# Side-chain swaps in a nanobody against a PqqA binding protein

A loop asparagine, just ahead of a helix, marked the site studied on the PqqA binding protein of Gammaproteobacteria. The binder was a nanobody (VHH), with binding loops CDR1, CDR2 and CDR3. None of these binders was made or assayed; all structures and binding effects were predicted.

Target sequence: MSRKRIPQWRPGYRFQWEPAQEAFVLLYPEGMVRLNEGAGMIGELIDGQRSVAQIVAALANEFPDEDIGGDVDDFMQVAHEKHWLHFA

Starting nanobody: QVQLVETGGGLVQPGGSLRLSCTASGFTVSKYEMNWVRQAPGKGLEWLSSIFARGGITTYADSVKGRFTISRDNAKNTLYLQMNSLQPDDTAVYFCARSSFGGFGGEYAYWGQGTQVTVSS

Folding the sequences together gives this model.
């Protein structure tokens, strides 16, 4: 699990704000995952161009008193294991 | 050291109201998504309400929407749950909880000890 890798949502998965849920969600053919606020912030930065390291750096600017890198790593690990993401 | 302490529980008659408080120490409440969750006797955990750090957006479970209101007082570093129109099915231990960063719903990094709410005639 290298932070140099670039995450991208797999085909068939859509990340979006869902007004009815008042949250970011990940939509897929069989259902929907509601994301908490921090997961939504990570998801907003997944664009197929930013590496994990760049996502951590962008969030660290907003959360300077927190070490959020491990939380971002955990998010990437879980999302990859669930086949929501792939890395280029 | 992060701590969350709930107070304000008690015995109330059906139709009554209570306000729960959750005082936080070791972190600033307004910087994190905060939640109220309850556990009825013999049941699993039920998420009730959340308040976002950004913009203070609030969300509610369908079972409590219109009756419960989450809020916070940043000067006192305290989270509140105003509960109106209480019914016997609202009897539970009520917890405040701070969301895990990057969690997928129902993941909480820190919990309080809980406060008992009992709704009975």
């Amino acid at each position: 699990m290298s932070r140099k890798r670039i995450p991208q949502w797999r085909p068939g998965y859509r990340f979006q704000w869902e007004p009815a849920q008042e949250a970011f969600v990940l939509l897929y053919p069989e259902g929907m995952v509601r994301l908490n606020e921090g997961a939504g912030m990570i998801g907003e930065l997944i664009d197929g161009q930013r590496s994990v390291a760049q996502i951590v750096a962008a969030l660290a600017n907003e959360f300077p008193d927190e070490d959020i890198g491990g939380d971002v790593d955990d998010f990437m690990q879980v999302a990859h294991e669930k086949h929501w993401l792939h890395f280029a | 050291q992060v701590q969350l302490v709930e107070t304000g529980g008690g015995l109330v008659q059906p139709g009554g109201s209570l306000r729960l408080s959750c005082t936080a120490s070791g972190f600033t409440v307004s910087k994190y998504e905060m939640n109220w969750v309850r556990q009825a006797p013999g049941k699993g955990l039920e998420w009730l309400s959340s308040i976002f750090a950004r913009g203070g957006i609030t969300t509610y479970a369908d079972s409590v929407k219109g009756r419960f209101t989450i809020s916070r007082d940043n000067a006192k570093n305290t989270l509140y749950l105003q509960m109106n129109s209480l019914q016997p099915d609202d009897t539970a231990v009520y917890f405040c909880a701070r969301s895990s960063f990057g969690g997928f719903g129902g993941e909480y990094a820190y919990w309080g000890q809980g406060t008992q709410v009992t709704v009975s005639s």

Residues were numbered sequentially along each chain, not by an antibody scheme. Each mutant was compared with the working design, the best up to that point.

## 1. Gly102Phe

Gly102, in the binder's CDR3, lightly touched target Asn36, Gly38, Ala39, Ile42 and Phe75. The model indicated that Gly102Phe weakened the interface. The mutant could not be placed reliably, perhaps because the ring lacked room.

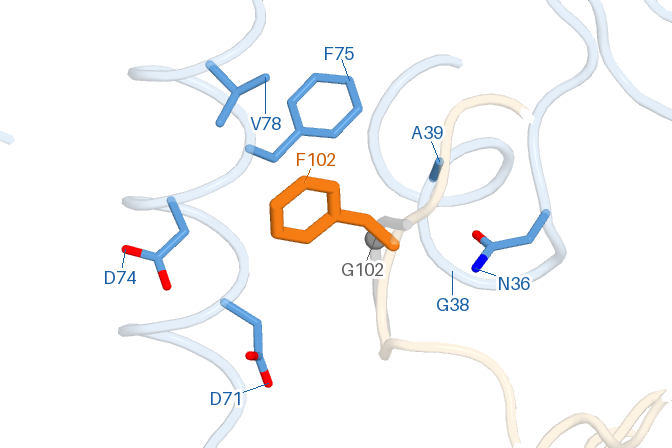
Gly102Phe near target Asn36, Ala39 and Phe75, with the old residue gray, the new one orange and target residues blue. The close-ups each come from a single predicted structure, whose polar contacts are dashed; a bond that most other predictions lack is treated as absent in the text.

## 2. Glu33Asp

Glu33Asp shortened a CDR1 side chain that lay against target Glu37 and hydrogen-bonded to its backbone. Where this swap was made, predicted affinity slipped. No dependable pose emerged; aspartate may have been too short to reach that backbone.

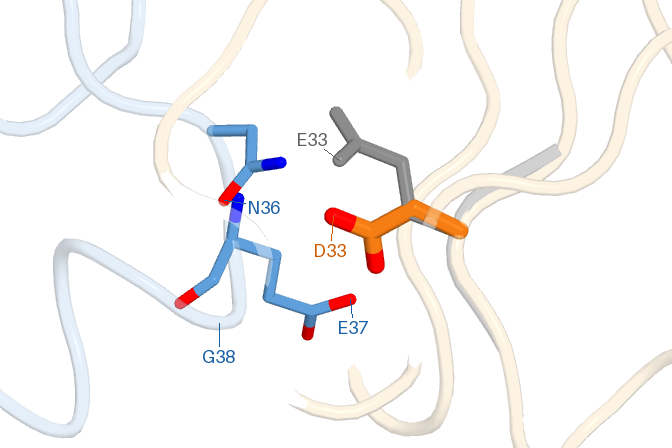
Glu33Asp, laid onto the earlier design's pose, beside target Asn36, Glu37 and Gly38.

## 3. Arg54Met

Arg54 in CDR2 formed salt bridges with target Glu44 and Glu62, rested on Met41 and hydrogen-bonded through its backbone to Glu37. What Arg54Met did to predicted binding was essentially nothing, and arginine was retained. Only the backbone bond survived, suggesting that the salt bridges were dispensable here.

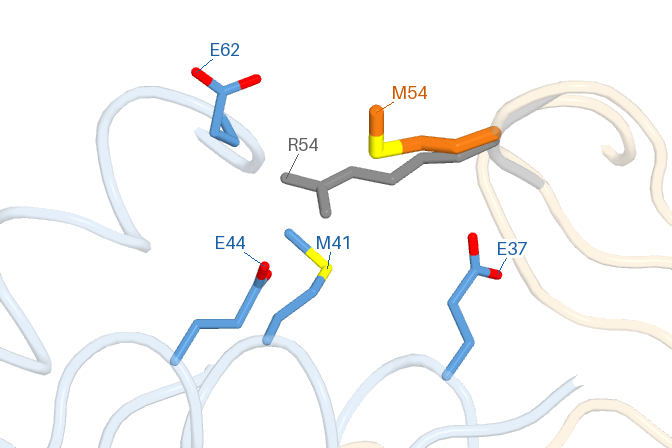
Arg54Met with target Glu37, Met41, Glu44 and Glu62.

## 4. Gly105Pro

Gly105 in CDR3 only grazed target Arg34. With Gly105Pro, the complex was predicted to form more readily, and the swap entered the working design. Proline packed against Arg34, and binder Tyr32 gained contact with target Phe63. Its ring restricts the backbone, so proline may also have steadied the loop.

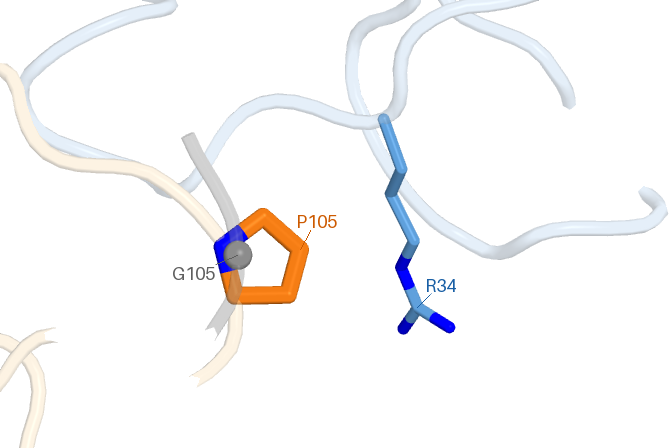
Gly105Pro beside target Arg34.

## 5. Ser100His and Pro105Tyr

These CDR3 swaps replaced Ser100, whose backbone hydrogen-bonded to target Asn36, and Pro105, which leaned on target Arg34. The prediction for the pair was reduced binding. His100 kept its bond and Tyr105 added a backbone bond to Arg34, but binder Tyr32 left target Phe63. Neither swap could be blamed separately.

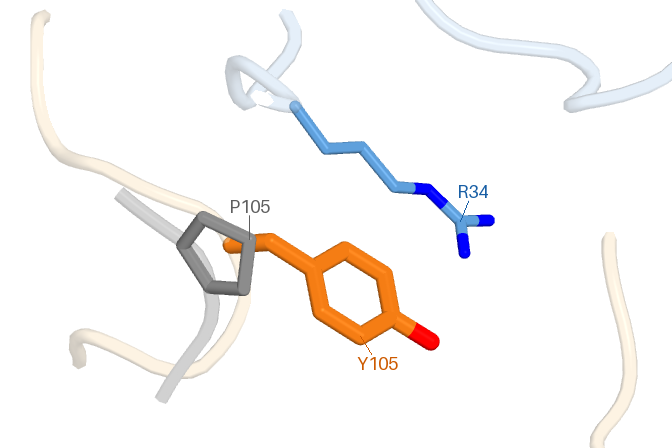
Pro105Tyr beside target Arg34.

## 6. Thr59Gly

Thr59 in CDR2 lay against target Glu22. According to the model, Thr59Gly strengthened the interface, and it was carried forward. Glycine merely brushed target Gln21 and Arg34, while binder Glu33 and Trp47 gained contact with target Asn36 and Arg34, respectively. Other contacts disappeared, including the bridge from binder Arg54 to target Glu44, leaving no clear explanation.

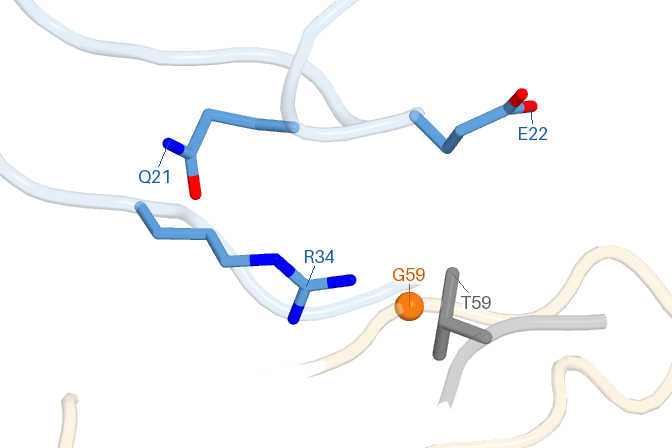
Thr59Gly with target Gln21, Glu22 and Arg34.

## 7. Gly103Asn

The backbone of Gly103 in CDR3 hydrogen-bonded to target Asn36. Where Gly103Asn was made, computed affinity fell steeply. No reliable pose was obtained, but a side chain may have crowded this close approach to the target.

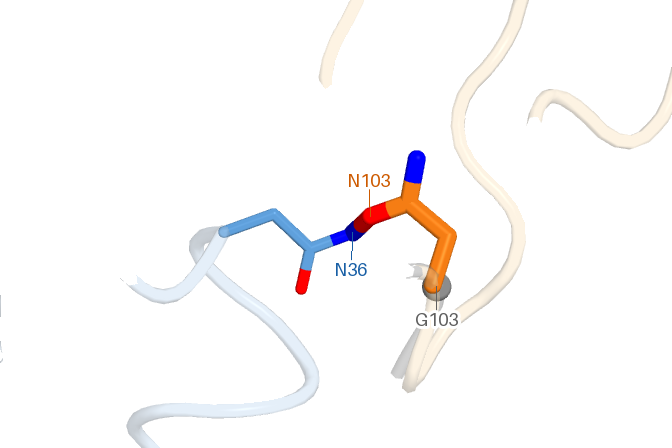
Gly103Asn beside target Asn36.

## 8. Phe27Arg and Gly59Thr

Phe27 in CDR1 had no persistent target contact, and binder Gly59 skimmed target Gln21 and Arg34. What Phe27Arg and Gly59Thr together did to predicted binding was improve it, and this mutant became the working design. Thr59 regained target Glu22, and binder Lys31, Tyr32 and Phe52 picked up target Glu62, Phe63 and Trp17, respectively. Only Arg27 distinguished this sequence from mutant 4, which implied that it helped, although it made no lasting contact that would explain why.

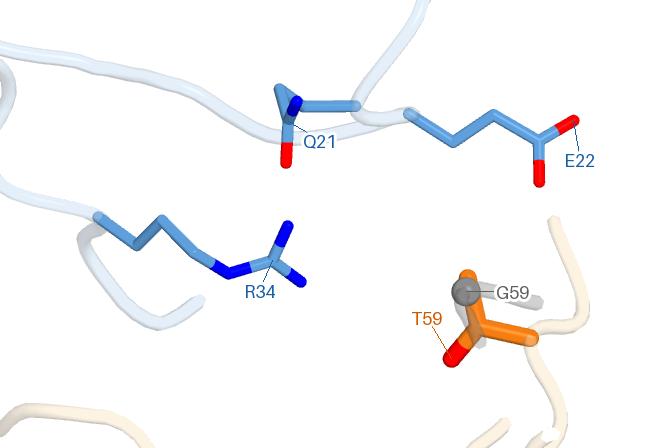
Gly59Thr with target Gln21, Glu22 and Arg34.

## 9. Gly103Ile

Binder Gly103 now had a backbone-to-backbone hydrogen bond among its links to target Asn36. With Gly103Ile, the complex was expected to form far less readily. That pairing vanished, although the new residue's backbone still bonded to Asn36. The branched side chain probably distorted the loop.

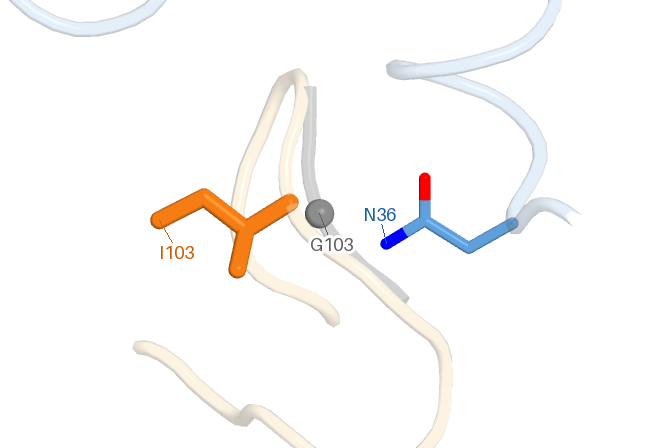
Gly103Ile beside target Asn36.

## 10. Arg54Gln

Arg54Gln removed the binder charge that paired with target Glu44 and Glu62. The predicted call was reduced binding. Glutamine kept the contacts with target Glu37 and Met41 but made no salt bridges, and binder Pro105 lost target Leu35. Because uncharged methionine had been tolerated in an earlier background, charge alone did not explain the decline.

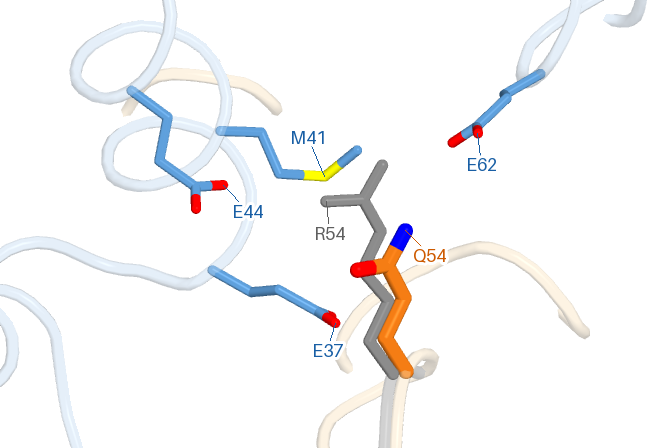
Arg54Gln with target Glu37, Met41, Glu44 and Glu62.

## 11. Pro105Ala

Binder Pro105 sat against target Arg34 and Leu35. The model indicated that Pro105Ala weakened the interface. Alanine made only glancing contact with target Arg34 and Asn36, consistent with the proline ring supplying both packing and stiffness.

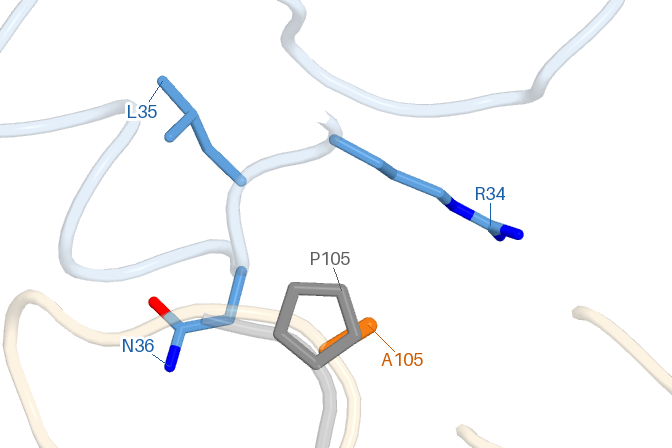
Pro105Ala with target Arg34, Leu35 and Asn36.

## 12. Ala53Leu

Ala53 in CDR2 hydrogen-bonded through its backbone to target Glu37. Where Ala53Leu was made, predicted affinity dropped sharply. Leucine kept the bond and reached target Met41 and Phe63, but binder Lys31 lost target Glu62 and binder Ile57 lost target Trp17. The added bulk may have pushed neighbouring contacts apart.

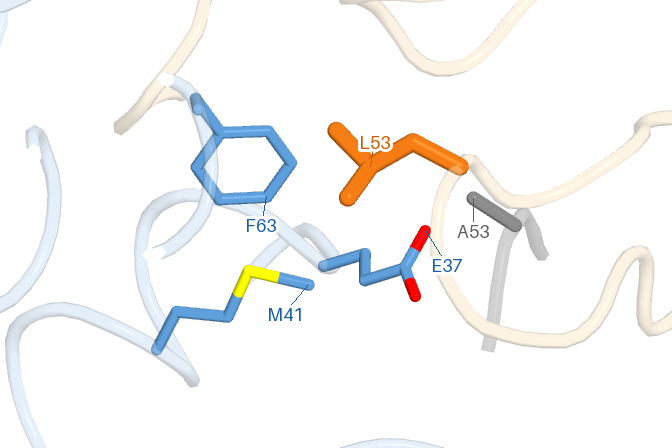
Ala53Leu with target Glu37, Met41 and Phe63.

## 13. Gly103Tyr

Gly103Tyr put an aromatic ring where the binder's backbone paired with target Asn36. Its effect on modelled binding was to reduce it greatly. Tyrosine lay against target Val78 and made no hydrogen bond to Asn36, while the salt bridge from binder Arg98 to target Glu66 also broke. The new packing apparently could not replace the backbone pairing.

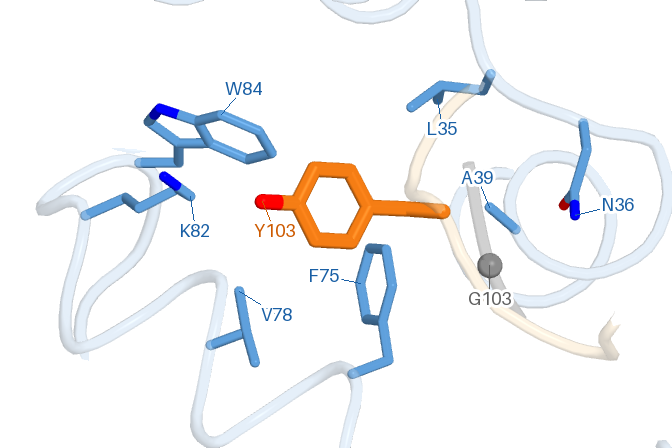
Gly103Tyr with target Asn36, Phe75, Val78 and Trp84.

## 14. Phe52Leu

Phe52 in CDR2 rested on target Trp17 and Glu37. With Phe52Leu, the complex was predicted to form more readily, and the swap joined the working design. Leucine kept those partners, binder Ile57 reached target Glu22, and the side chain of binder Ser100 hydrogen-bonded to target Asn36. A smaller hydrophobic residue may have let the loops settle more closely.

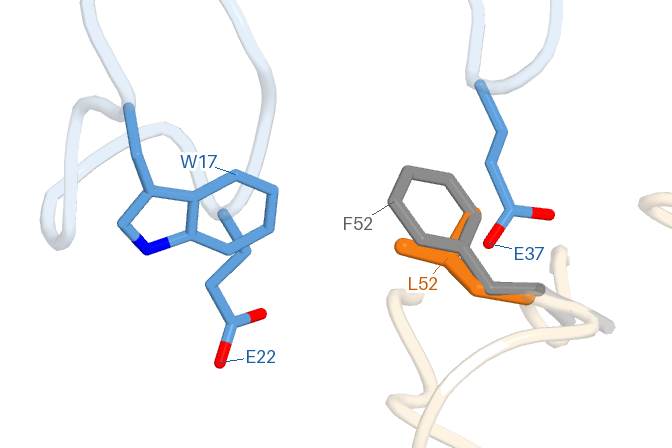
Phe52Leu with target Trp17, Glu22 and Glu37.

## 15. Gly103Ala

Gly103Ala added just a methyl group to the binder residue paired with target Asn36. The prediction was much weaker binding. The backbone-to-backbone bond was lost, as was the side-chain bond from binder Ser100 to Asn36. This suggested either very little space or a backbone conformation that only glycine adopts easily.

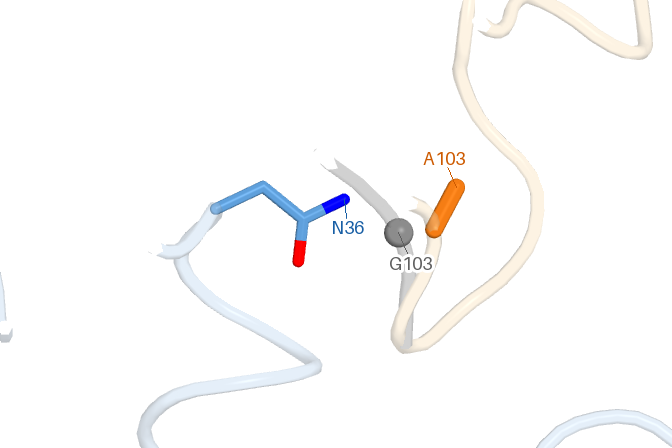
Gly103Ala beside target Asn36.

## 16. Leu52Phe and Gly103Ser

Binder Leu52 contacted target Trp17 and Glu37, while binder Gly103 held target Asn36. In the model, Leu52Phe with Gly103Ser weakened the interface severely. Phe52 retained only Glu37, and Ser103 gained a side-chain bond to Asn36 but lost the backbone pairing. Earlier mutants suggested that both swaps contributed, in unknown shares.

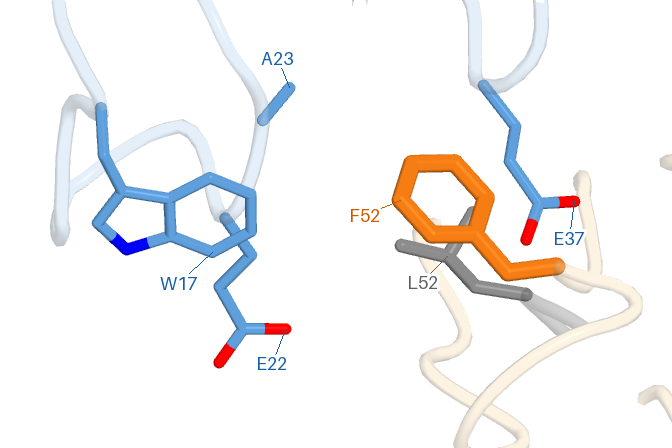
Leu52Phe with target Trp17, Glu22, Ala23 and Glu37.

## 17. Phe101Trp

Phe101 in CDR3 nestled among target Gly38, Met41, Ile42, Leu59, Phe63, Ile68 and Asp71. Where Phe101Trp was made, computed affinity plunged. Tryptophan kept most of these neighbours but lost Ile42, and binder Tyr32 came away from target Phe63. The larger ring probably could not seat properly in this mostly hydrophobic pocket.

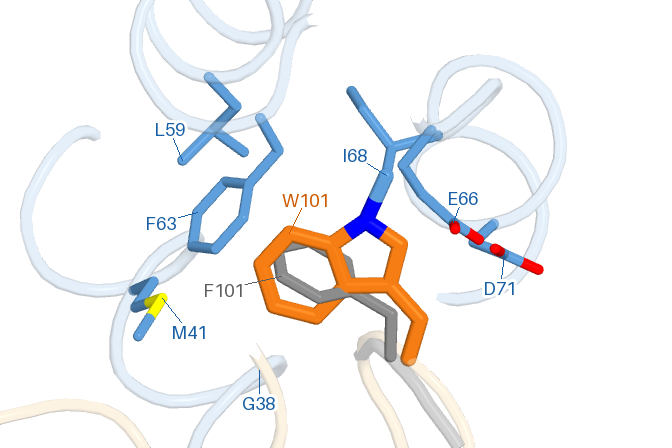
Phe101Trp with target Met41, Leu59, Phe63 and Ile68.

## 18. Gly102Arg

Binder Gly102 lay close to target Asn36, Gly38, Ala39, Ile42 and Phe75. What Gly102Arg did to predicted binding was reduce it drastically. Arginine scarcely engaged target Ala39, Asp74 and Phe75, while binder Ser100 and Gly103 lost hydrogen bonds to Asn36. The long side chain likely displaced the loop.

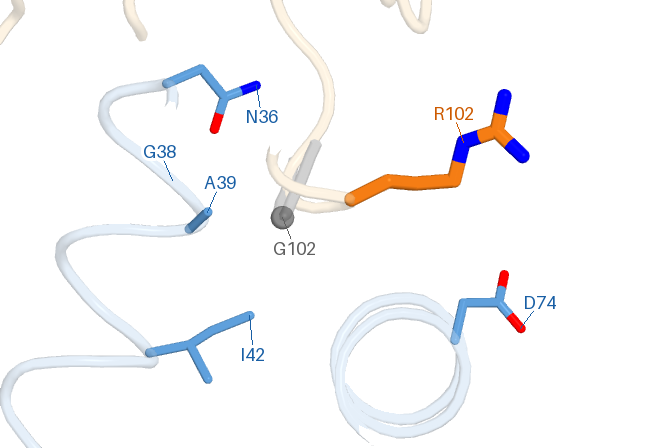
Gly102Arg with target Asn36, Ala39 and Asp74.

## 19. Gly102Ser

Gly102Ser placed a small polar side chain at the same binder position, near target Ala39 and Phe75. With this swap, the complex was expected to form far less readily. Serine hydrogen-bonded to the backbone of target Asp71 and pressed against Asp71 and Phe75, but binder Ser100 lost its side-chain bond to target Asn36. As with phenylalanine and arginine, the loop seemed to need glycine's small size or flexibility.

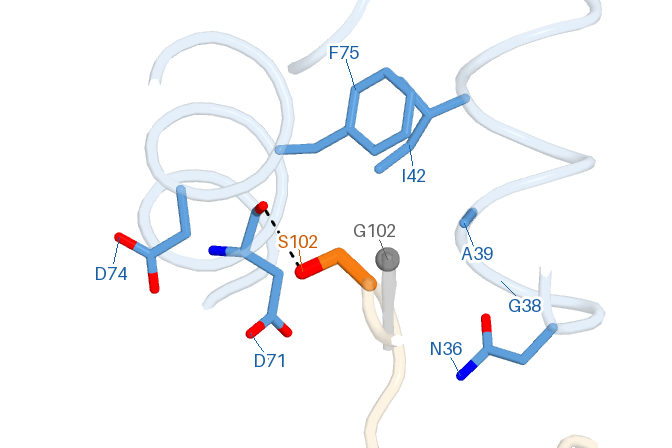
Gly102Ser with target Asn36, Asp71 and Phe75.

## The best design and what the predictions favored

Mutant 14 was the best design, carrying Phe27Arg, Phe52Leu and Gly105Pro. It was predicted to bind far better than the starting nanobody, with a confidently modelled interface.

Final nanobody: QVQLVETGGGLVQPGGSLRLSCTASGRTVSKYEMNWVRQAPGKGLEWLSSILARGGITTYADSVKGRFTISRDNAKNTLYLQMNSLQPDDTAVYFCARSSFGGFPGEYAYWGQGTQVTVSS

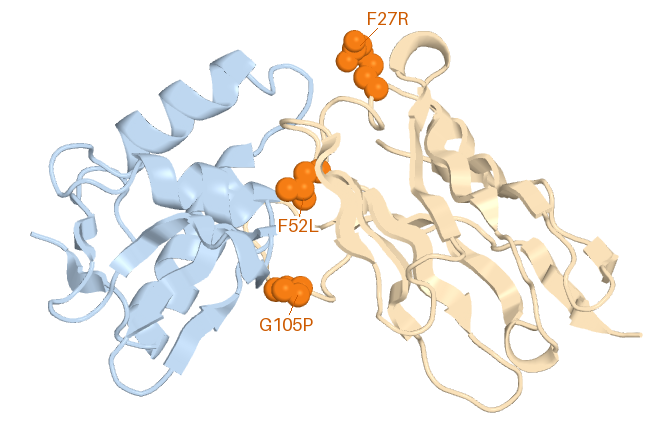
The whole final complex, with the target pale blue, the binder pale orange and side chains differing from the start as orange spheres.

The predictions favored an interface carried by CDR3. Binder Phe101 filled the target's hydrophobic pocket, glycines at 102 and 103 appeared to let the loop pair with target Asn36, and Pro105 lay on target Arg34 and Leu35. Binder Phe104, never varied, covered target Val33, Leu35, Val78 and Trp84.

Around target Glu37, the predictions favored binder glutamate over aspartate at 33, leucine over phenylalanine at 52, a small alanine at 53, and arginine or methionine rather than glutamine at 54. Preferences at binder positions 27 and 59 lacked a clear structural explanation. The swaps most disfavored were those adding a side chain at 102 or 103 or extra bulk at 53 or 101, even where they created new contacts.